Engineer: The target is the copper chaperone PCu(A)C from Hyphomicrobiales, possibly a single domain of it.

Target sequence: MTLTVEHAEILIADGDGSPARGFLTIWNGTDTHAYLAKVSSEAFANIRLMRTPFNSDDDAAGPVGGPLLVPAHAELQMRIGGIHLLLADPASPIDQSESQRLMLIFDDGQEVEVSAYLVPSSDRLTSHRHGEADRSAN

Starting nanobody, numbered sequentially along the chain: QVQLVETGGGLVQAGGSLRLSCATSGFIISRYWTGWYRQAPGKERELVASIDRAGALIYADSVKGRFTISRDNAKNTISLEMNSLKPDDTAVYYCNIARGLDSPESNWGQGTQVTVSS

Computed backbone of the complex, before any changes:
């Protein structure tokens, strides 16, 4: 019974200095709810969870307050138009040929490390290629 | 004055598909935990899929890769597209709006029966 990150992808903004966006698929195979408190990385000095408004009646887009719940025996997916990681202040120029390590820190102190792969455009994200996740079991 | 009405249940062969819909009134559904739960005879109600307040999609292990939840805020509708149905998916499916998972203040529909024959 494990808590794992099944997919981790970083969408790199064009070289205009805009922050990159991270998209995780987190699987909680344990019998207890998990609460993601923080994500850190040596590659980015400033990482935050950000939400996008669904319509004009929502509050403004902004940081997610409080931990992110991943229920027991469930999978949480981040996607364009929903929640994402804002990955800012890179420690060095990002080499698109290399993955970047991310550390997920849960409110019970558990840590999960994952290598996130860089993608150059939103149409390359796993969420746009839903069936690709099944094939990535390779 | 708040209501949730589920539709789209029925009898289907294993491997088939159904689309459930939940018509809501009295909510700004984008501000809530919204989703689908199910209850089979003799079992407790369990989470199937939800969209949390922050916009993350959540799927139970038993349905990931087969079910897709969506929400249309303009039509006040929460939908569940169910593909590759299995006999174990047989249950009453309930639409839910709440402030969070397992919130004591939850709103439930009356449910719609889904039966998957082998």
């Amino acid at each position: 019974m494990t808590l794992t990150v099944e997919h981790a992808e970083i969408l790199i903004a064009d070289g205009d200095g805009s922050p990159a966006r991270g998209f995780l698929t987190i699987w909680n195979g344990t019998d207890t709810h998990a609460y993601l408190a923080k994500v850190s990385s040596e590659a980015f000095a400033n990482i935050r969870l950000m939400r996008t408004p669904f319509n004009s009646d929502d509050d403004a887009a902004g940081p997610v307050g409080g931990p992110l719940l991943v229920p027991a025996h469930a999978e949480l997916q981040m996607r364009i138009g929903g929640i994402h990681l804002l990955l800012a202040d890179p420690a060095s120029p990002i080499d698109q040929s290399e993955s970047q390590r991310l550390m997920l820190i849960f409110d019970d102190g558990q840590e999960v490390e994952v290598s996130a792969y860089l993608v150059p455009s939103s149409d390359r994200l796993t969420s746009h290629r839903h069936g690709e996740a099944d094939r990535s079991a390779n | 004055q708040v209501q949730l009405v589920e539709t789209g249940g029925g009898l289907v062969q294993a491997g088939g598909s159904l689309r459930l819909s939940c018509a809501t009134s009295g909510f700004i559904i984008s501000r809530y935990w919204t989703g689908w739960y199910r209850q089979a005879p003799g079992k407790e109600r369990e989470l199937v899929a939800s969209i949390d307040r922050a916009g993350a999609l959540i799927y139970a292990d038993s349905v990931k890769g087969r079910f897709t939840i969506s929400r249309d805020n303009a039509k006040n509708t929460i939908s569940l597209e169910m593909n590759s149905l299995k006999p174990d998916d047989t249950a009453v499916y309930y639409c839910n709006i709440a402030r969070g998972l397992d919130s004591p203040e939850s709103n439930w529909g009356q449910g719609t029966q889904v039966t998957v024959s082998s």

Analyst: Every structure and binding effect here is a computed estimate, and none has been tested by experiment.

Engineer: Take A54F, in the binder's CDR2, where the alanine rests against target V64. True or false: this candidate is predicted to outperform the starting sequence in binding.

Analyst: True, it is predicted to outperform it. The phenylalanine keeps the contact with V64, and its ring probably buries more of that hydrophobic loop residue than a methyl group can. This candidate becomes the parent sequence.

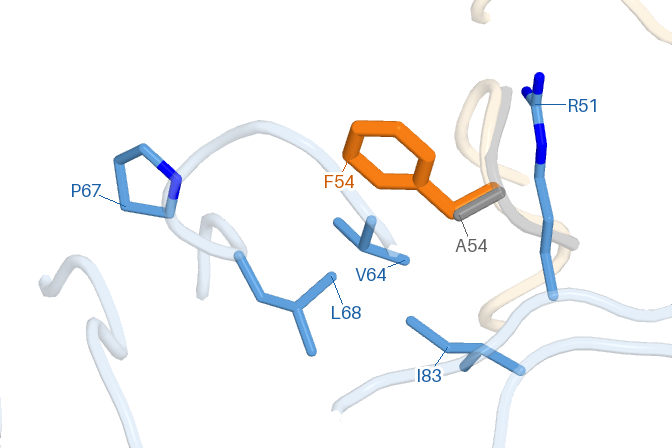
A54F near target V64, L68 and I83, with the old side chain in gray, the new one in orange and target residues in blue. Throughout, dashed lines are the polar contacts of just the one model drawn; the discussion ignores those that don't recur across predictions.

Engineer: Binder L57, also in CDR2, pairs its backbone with target Q77 and lies against target R79. Is L57T a predicted improvement or a regression?

Analyst: A large regression. The model finds no convincing way to place the binder, so there are no new contacts to trust. Threonine is shorter and more polar, and may cover too little of R79.

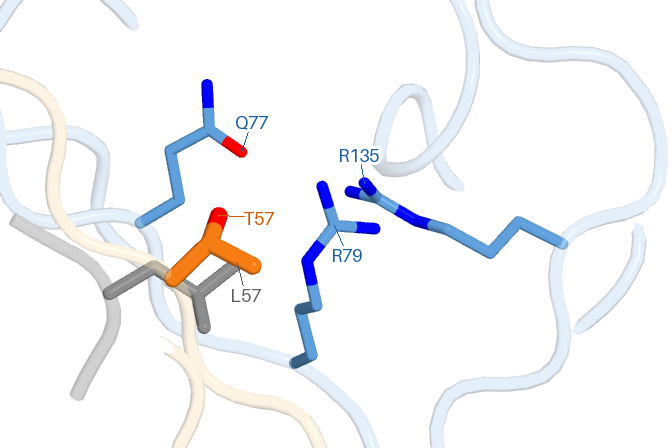
L57T with target Q77 and R79.

Engineer: S30Y/L57F changes that leucine along with S30 in CDR1, which touches target F54 and in the starting design hydrogen-bonds to target D58. Would it bind weaker than the parent sequence, or stronger?

Analyst: Stronger, by prediction. Y30 packs against target F54 and D58, and its backbone hydrogen-bonds to target R51. F57 keeps the leucine's contacts with Q77 and R79. Binder F54 and G55 also gain backbone pairing with target I83. The rings plausibly offer broader packing surfaces, but neither swap can take the credit alone. The parent sequence now carries S30Y/A54F/L57F.

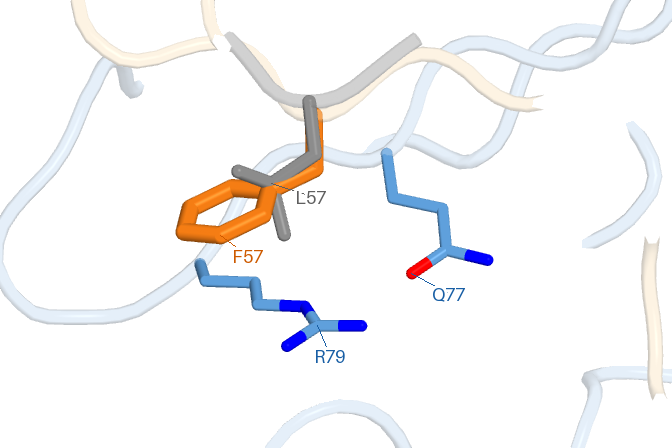
The L57F swap with target Q77 and R79.

Engineer: Binder Y59 in CDR2 pairs its backbone with target E75 and leans on Q77 in the same strand. With Y59W, would you expect a stronger or weaker binder?

Analyst: Much weaker, in the model. The pairing with E75 survives, but the tryptophan touches target H130 instead of Q77. Binder W33 picks up target L69, while binder F54 and G55 lose their pairing with target I83, and binder D61 loses its hydrogen bond to target W27. The larger ring may fit poorly here and unsettle the contacts on either side.

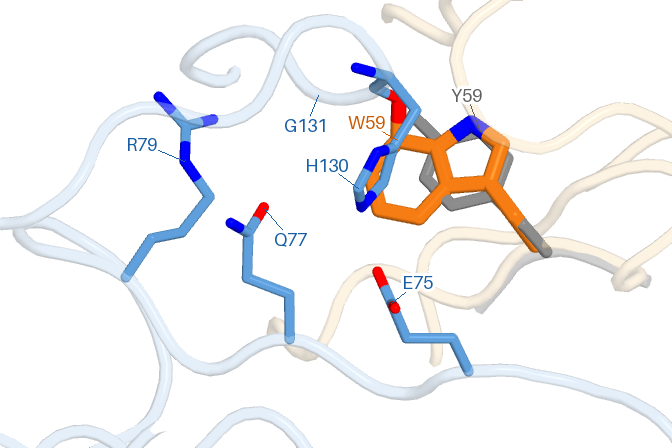
Y59W with target E75, Q77, R79 and H130.

Engineer: F57Y adds a hydroxyl to the binder ring lying on target R79. Does it weaken or strengthen the modelled association?

Analyst: It does neither. Tyrosine keeps the backbone pairing with Q77 and the packing on R79, and binder Y59 gains a hydrogen bond to R79 without evident benefit. The ring seems to be what counts. The parent sequence keeps F57.

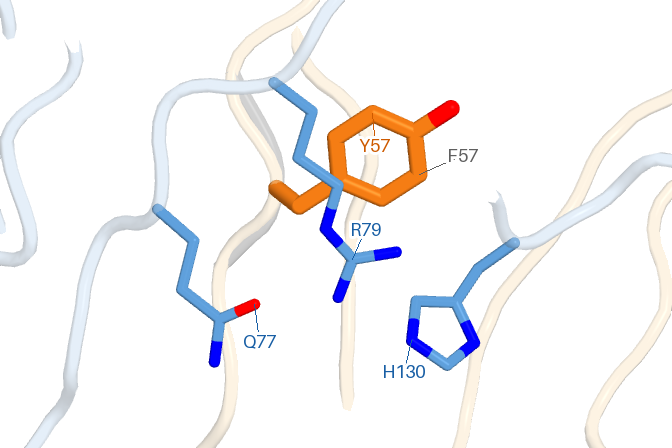
F57Y with target Q77, R79 and H130.

Engineer: Binder A56 in CDR2 sits against target L76. True or false: A56D would outperform the parent sequence.

Analyst: False, it is predicted to underperform by a wide margin, and no reliable pose emerges. The likely cost is pressing a charged group against a leucine, where it would shed water without gaining a suitable partner.

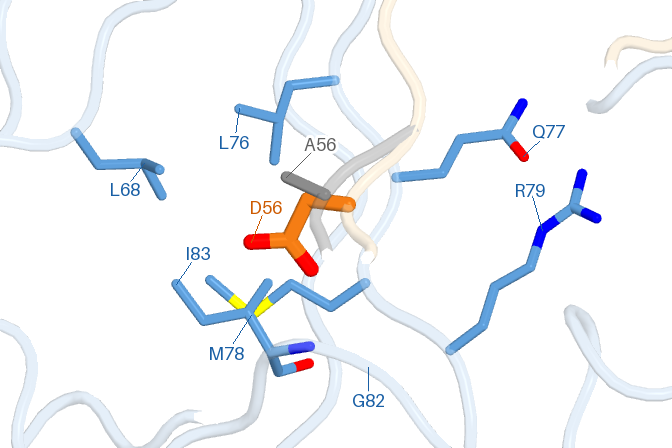
A56D overlaid on the parent sequence's pose, with target L68, L76, M78 and I83.

Engineer: Binder Y30 packs against target F54 and D58, with its backbone bonded to R51. In predicted binding, is Y30L an improvement or a regression?

Analyst: A regression. Leucine still touches target F54 but gives up D58 and R51, while binder W33 gains a contact with target L69. Tyrosine may suit this partly polar loop better, though the lost contacts need not be the whole explanation.

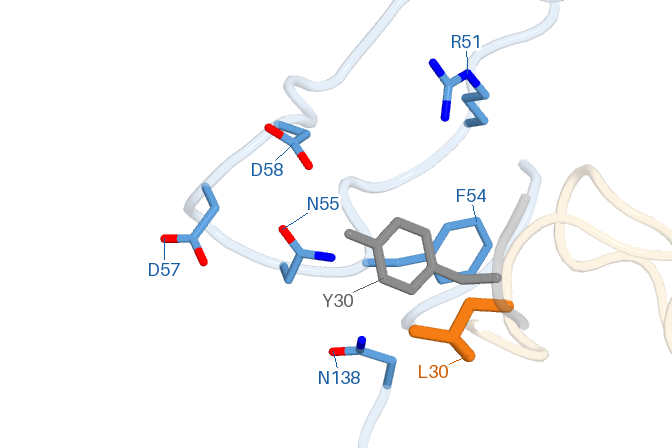
Y30L with target R51, F54, N55 and D58.

Engineer: Next door in CDR1, binder R31 forms a salt bridge with target D59. Would R31N bind weaker or stronger?

Analyst: Probably neither; the predictions are roughly equal. Asparagine hydrogen-bonds to target R51 instead. Binder Y30 leaves target D58, packs against R51 and P53, and hydrogen-bonds to the backbone of T52. The salt bridge looks replaceable, perhaps because these new contacts compensate. The parent sequence retains R31.

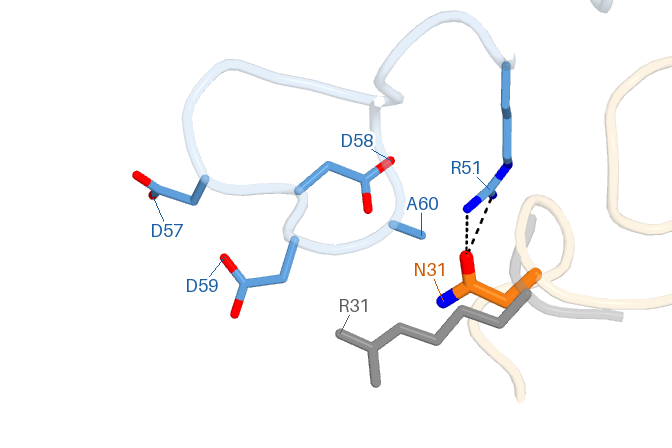
R31N with target R51, D58 and D59.

Engineer: Suppose F57Q replaces the binder ring that lies on target R79, beside the pairing with Q77. Would you call the result a stronger or weaker binder?

Analyst: Far weaker, by prediction, with no dependable binding arrangement. Glutamine could in principle hydrogen-bond to arginine, but together with the threonine result, this suggests the position needs a sizeable nonpolar surface.

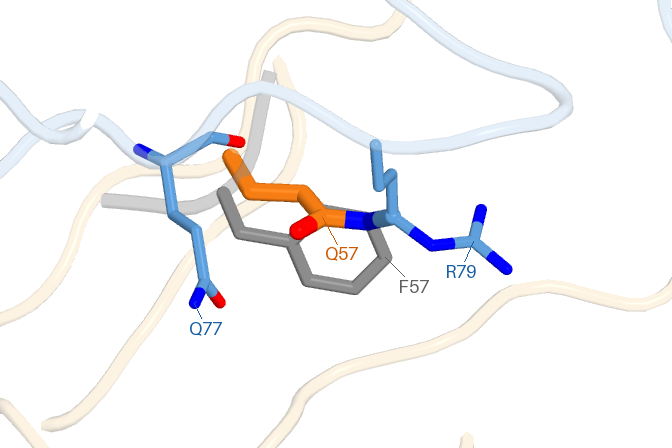
F57Q with target Q77 and R79.

Engineer: A56F/Y59I changes both the binder alanine against target L76 and the tyrosine that pairs with target E75 and touches Q77. Does it weaken or strengthen the association?

Analyst: It is predicted to weaken it greatly, and the model cannot settle on a pose. Phenylalanine may be too big for the space by L76, or branched isoleucine may sit badly over Q77. The swaps come together, so the blame cannot be assigned.

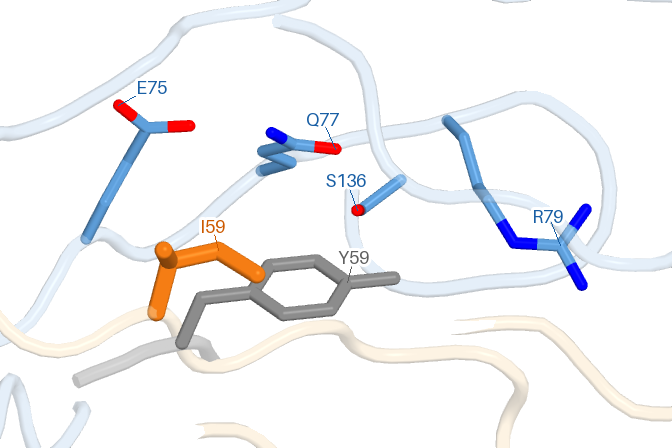
The Y59I swap with target E75, Q77 and R79.

Engineer: Binder I58 in CDR2 nestles against target P71 and L76, while F57 contacts target Q77 and R79. True or false: F57H/I58V would outperform the parent sequence.

Analyst: False, it is expected to fall far short, again without a trustworthy pose. Histidine is a smaller, more polar ring than phenylalanine, and valine is a carbon short of isoleucine. Either swap, or both, could thin the hydrophobic packing along this target strand.

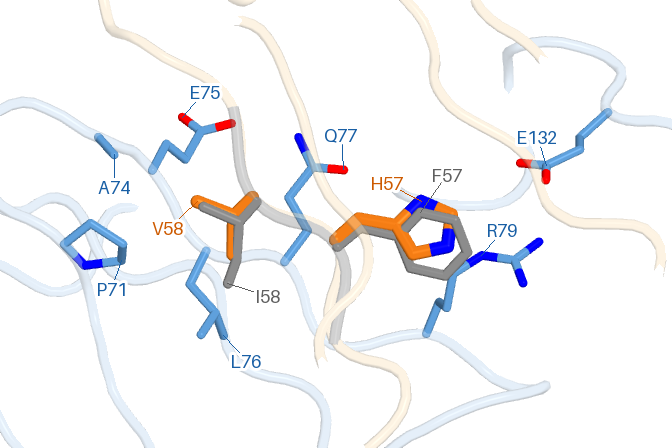
F57H/I58V with target P71, L76, Q77 and R79.

Engineer: Y30W/I58V pairs the same swap at target P71 and L76 with a change to the binder tyrosine contacting target R51, F54 and D58. Is it an improvement or a regression?

Analyst: A large predicted regression. V58 still reaches P71 and L76. W30 packs against target F54 and N55 but loses D58 and R51. Binder R31 loses its salt bridge to target D59, binder R53 loses its backbone hydrogen bond to target R51, and binder W33 gains target L69. Both candidates with I58V fare badly, which casts suspicion on valine, but neither isolates it.

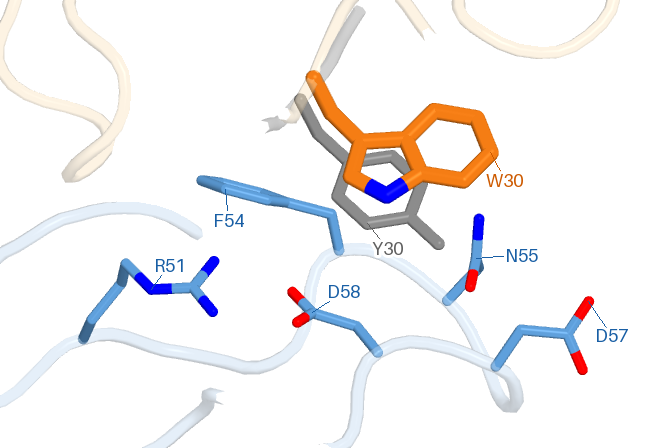
The Y30W swap with target R51, F54, N55 and D58.

Engineer: Y30M/F57Y changes that same binder tyrosine and the phenylalanine on target R79. Would it bind weaker than the parent sequence, or stronger?

Analyst: Probably neither; the model has them about level. Y57 keeps its contacts with Q77 and R79. M30 touches only target F54, and the backbones of binder positions 30 and 53 no longer bond to target R51. Since F57Y alone is neutral, methionine appears tolerated. It keeps the same contact as the less successful leucine, so the contacts don't explain the difference. The parent sequence stays as it is.

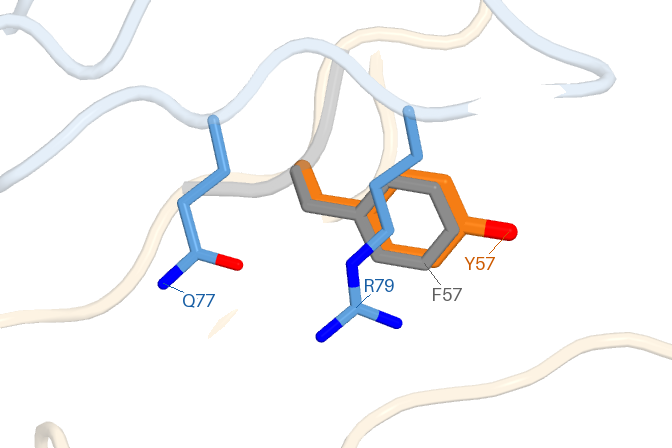
The F57Y swap with target Q77 and R79.

Engineer: I58R puts arginine in place of the binder isoleucine against target P71 and L76. Would you expect a stronger or weaker binder?

Analyst: Much weaker, as modelled, and the binder takes a different pose. The arginine hydrogen-bonds to the backbone of target E75 and no longer packs against P71 or L76. A long, charged side chain probably cannot be accommodated in that nonpolar patch.

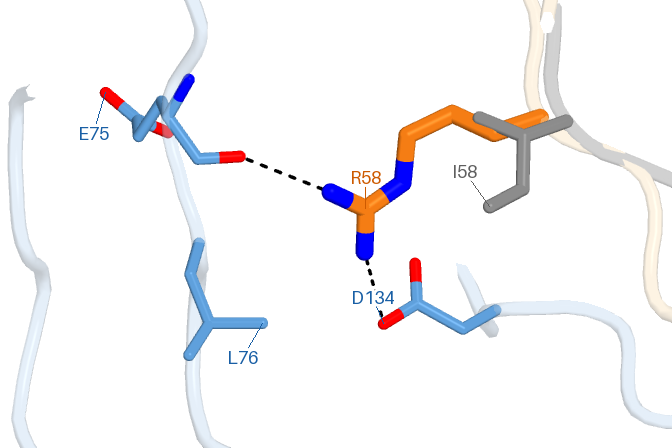
I58R with target E75 and L76, with the parent binder overlaid on the candidate's pose.

Engineer: Y59N removes the binder ring that leans on target Q77, at the residue whose backbone pairs with E75. Does it weaken or strengthen the association?

Analyst: Neither, according to the prediction. Asparagine keeps the backbone pairing and gives up the Q77 packing at no apparent cost. The backbone seems to matter more than the ring here, although tryptophan shows that the side chain can still interfere. The parent sequence keeps Y59.

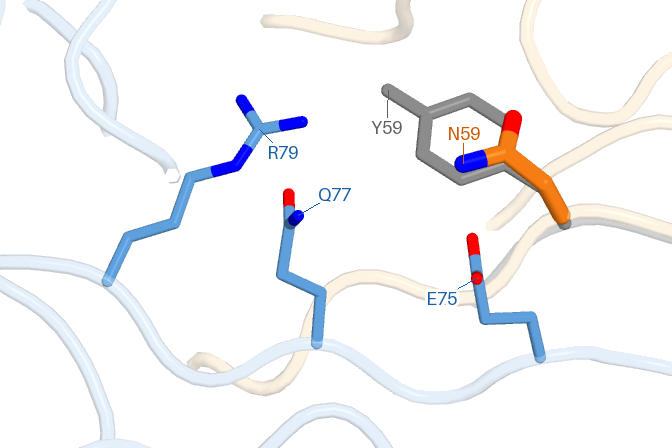
Y59N with target E75, Q77 and R79.

Engineer: Which design comes out best overall?

Analyst: The one carrying S30Y/A54F/L57F. It is predicted to bind far better than the starting nanobody, and its interface is modelled with confidence.

Final sequence: QVQLVETGGGLVQAGGSLRLSCATSGFIIYRYWTGWYRQAPGKERELVASIDRFGAFIYADSVKGRFTISRDNAKNTISLEMNSLKPDDTAVYYCNIARGLDSPESNWGQGTQVTVSS

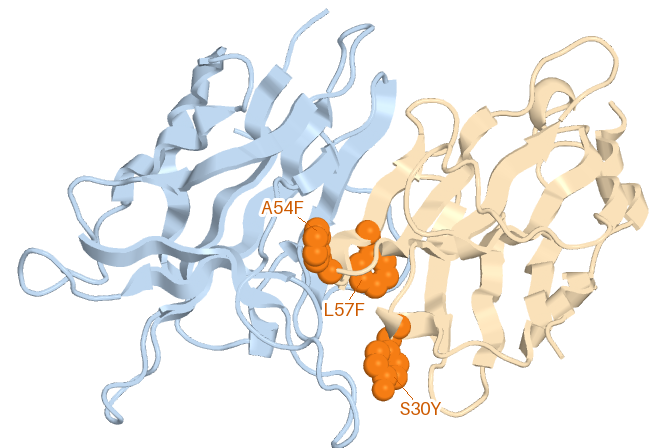
The whole final complex, with the target in pale blue, the binder in pale orange and the side chains that differ from the start as orange spheres.

Engineer: What does this target want from a binder?

Analyst: The predictions favor a CDR2 that pairs backbone to backbone with the target, through binder positions 57 and 59 with Q77 and E75, and positions 54 and 55 with I83. Among the binder side chains, they favor phenylalanine over alanine at 54 against V64 and I83, small alanine at 56 against L76, phenylalanine or tyrosine at 57 over R79, and isoleucine at 58 against P71 and L76. Position 59 accepts tyrosine or asparagine.

In CDR1, they favor tyrosine at 30 against target F54, with methionine tolerated alongside Y57, while 31 accepts arginine or asparagine. The modelled interface also includes binder L47 on target P71, D61 on W27 and H73, K64 in salt bridges with E6 and E75, and L101 on H33, L69 and P71, though no candidate varies those positions.

The predictions argue against aspartate at binder position 56, threonine or glutamine at 57, arginine at 58, tryptophan at 59 and leucine at 30. They also advise caution with Y30W, A56F, F57H, I58V and Y59I, which appear only in poorly performing pairs.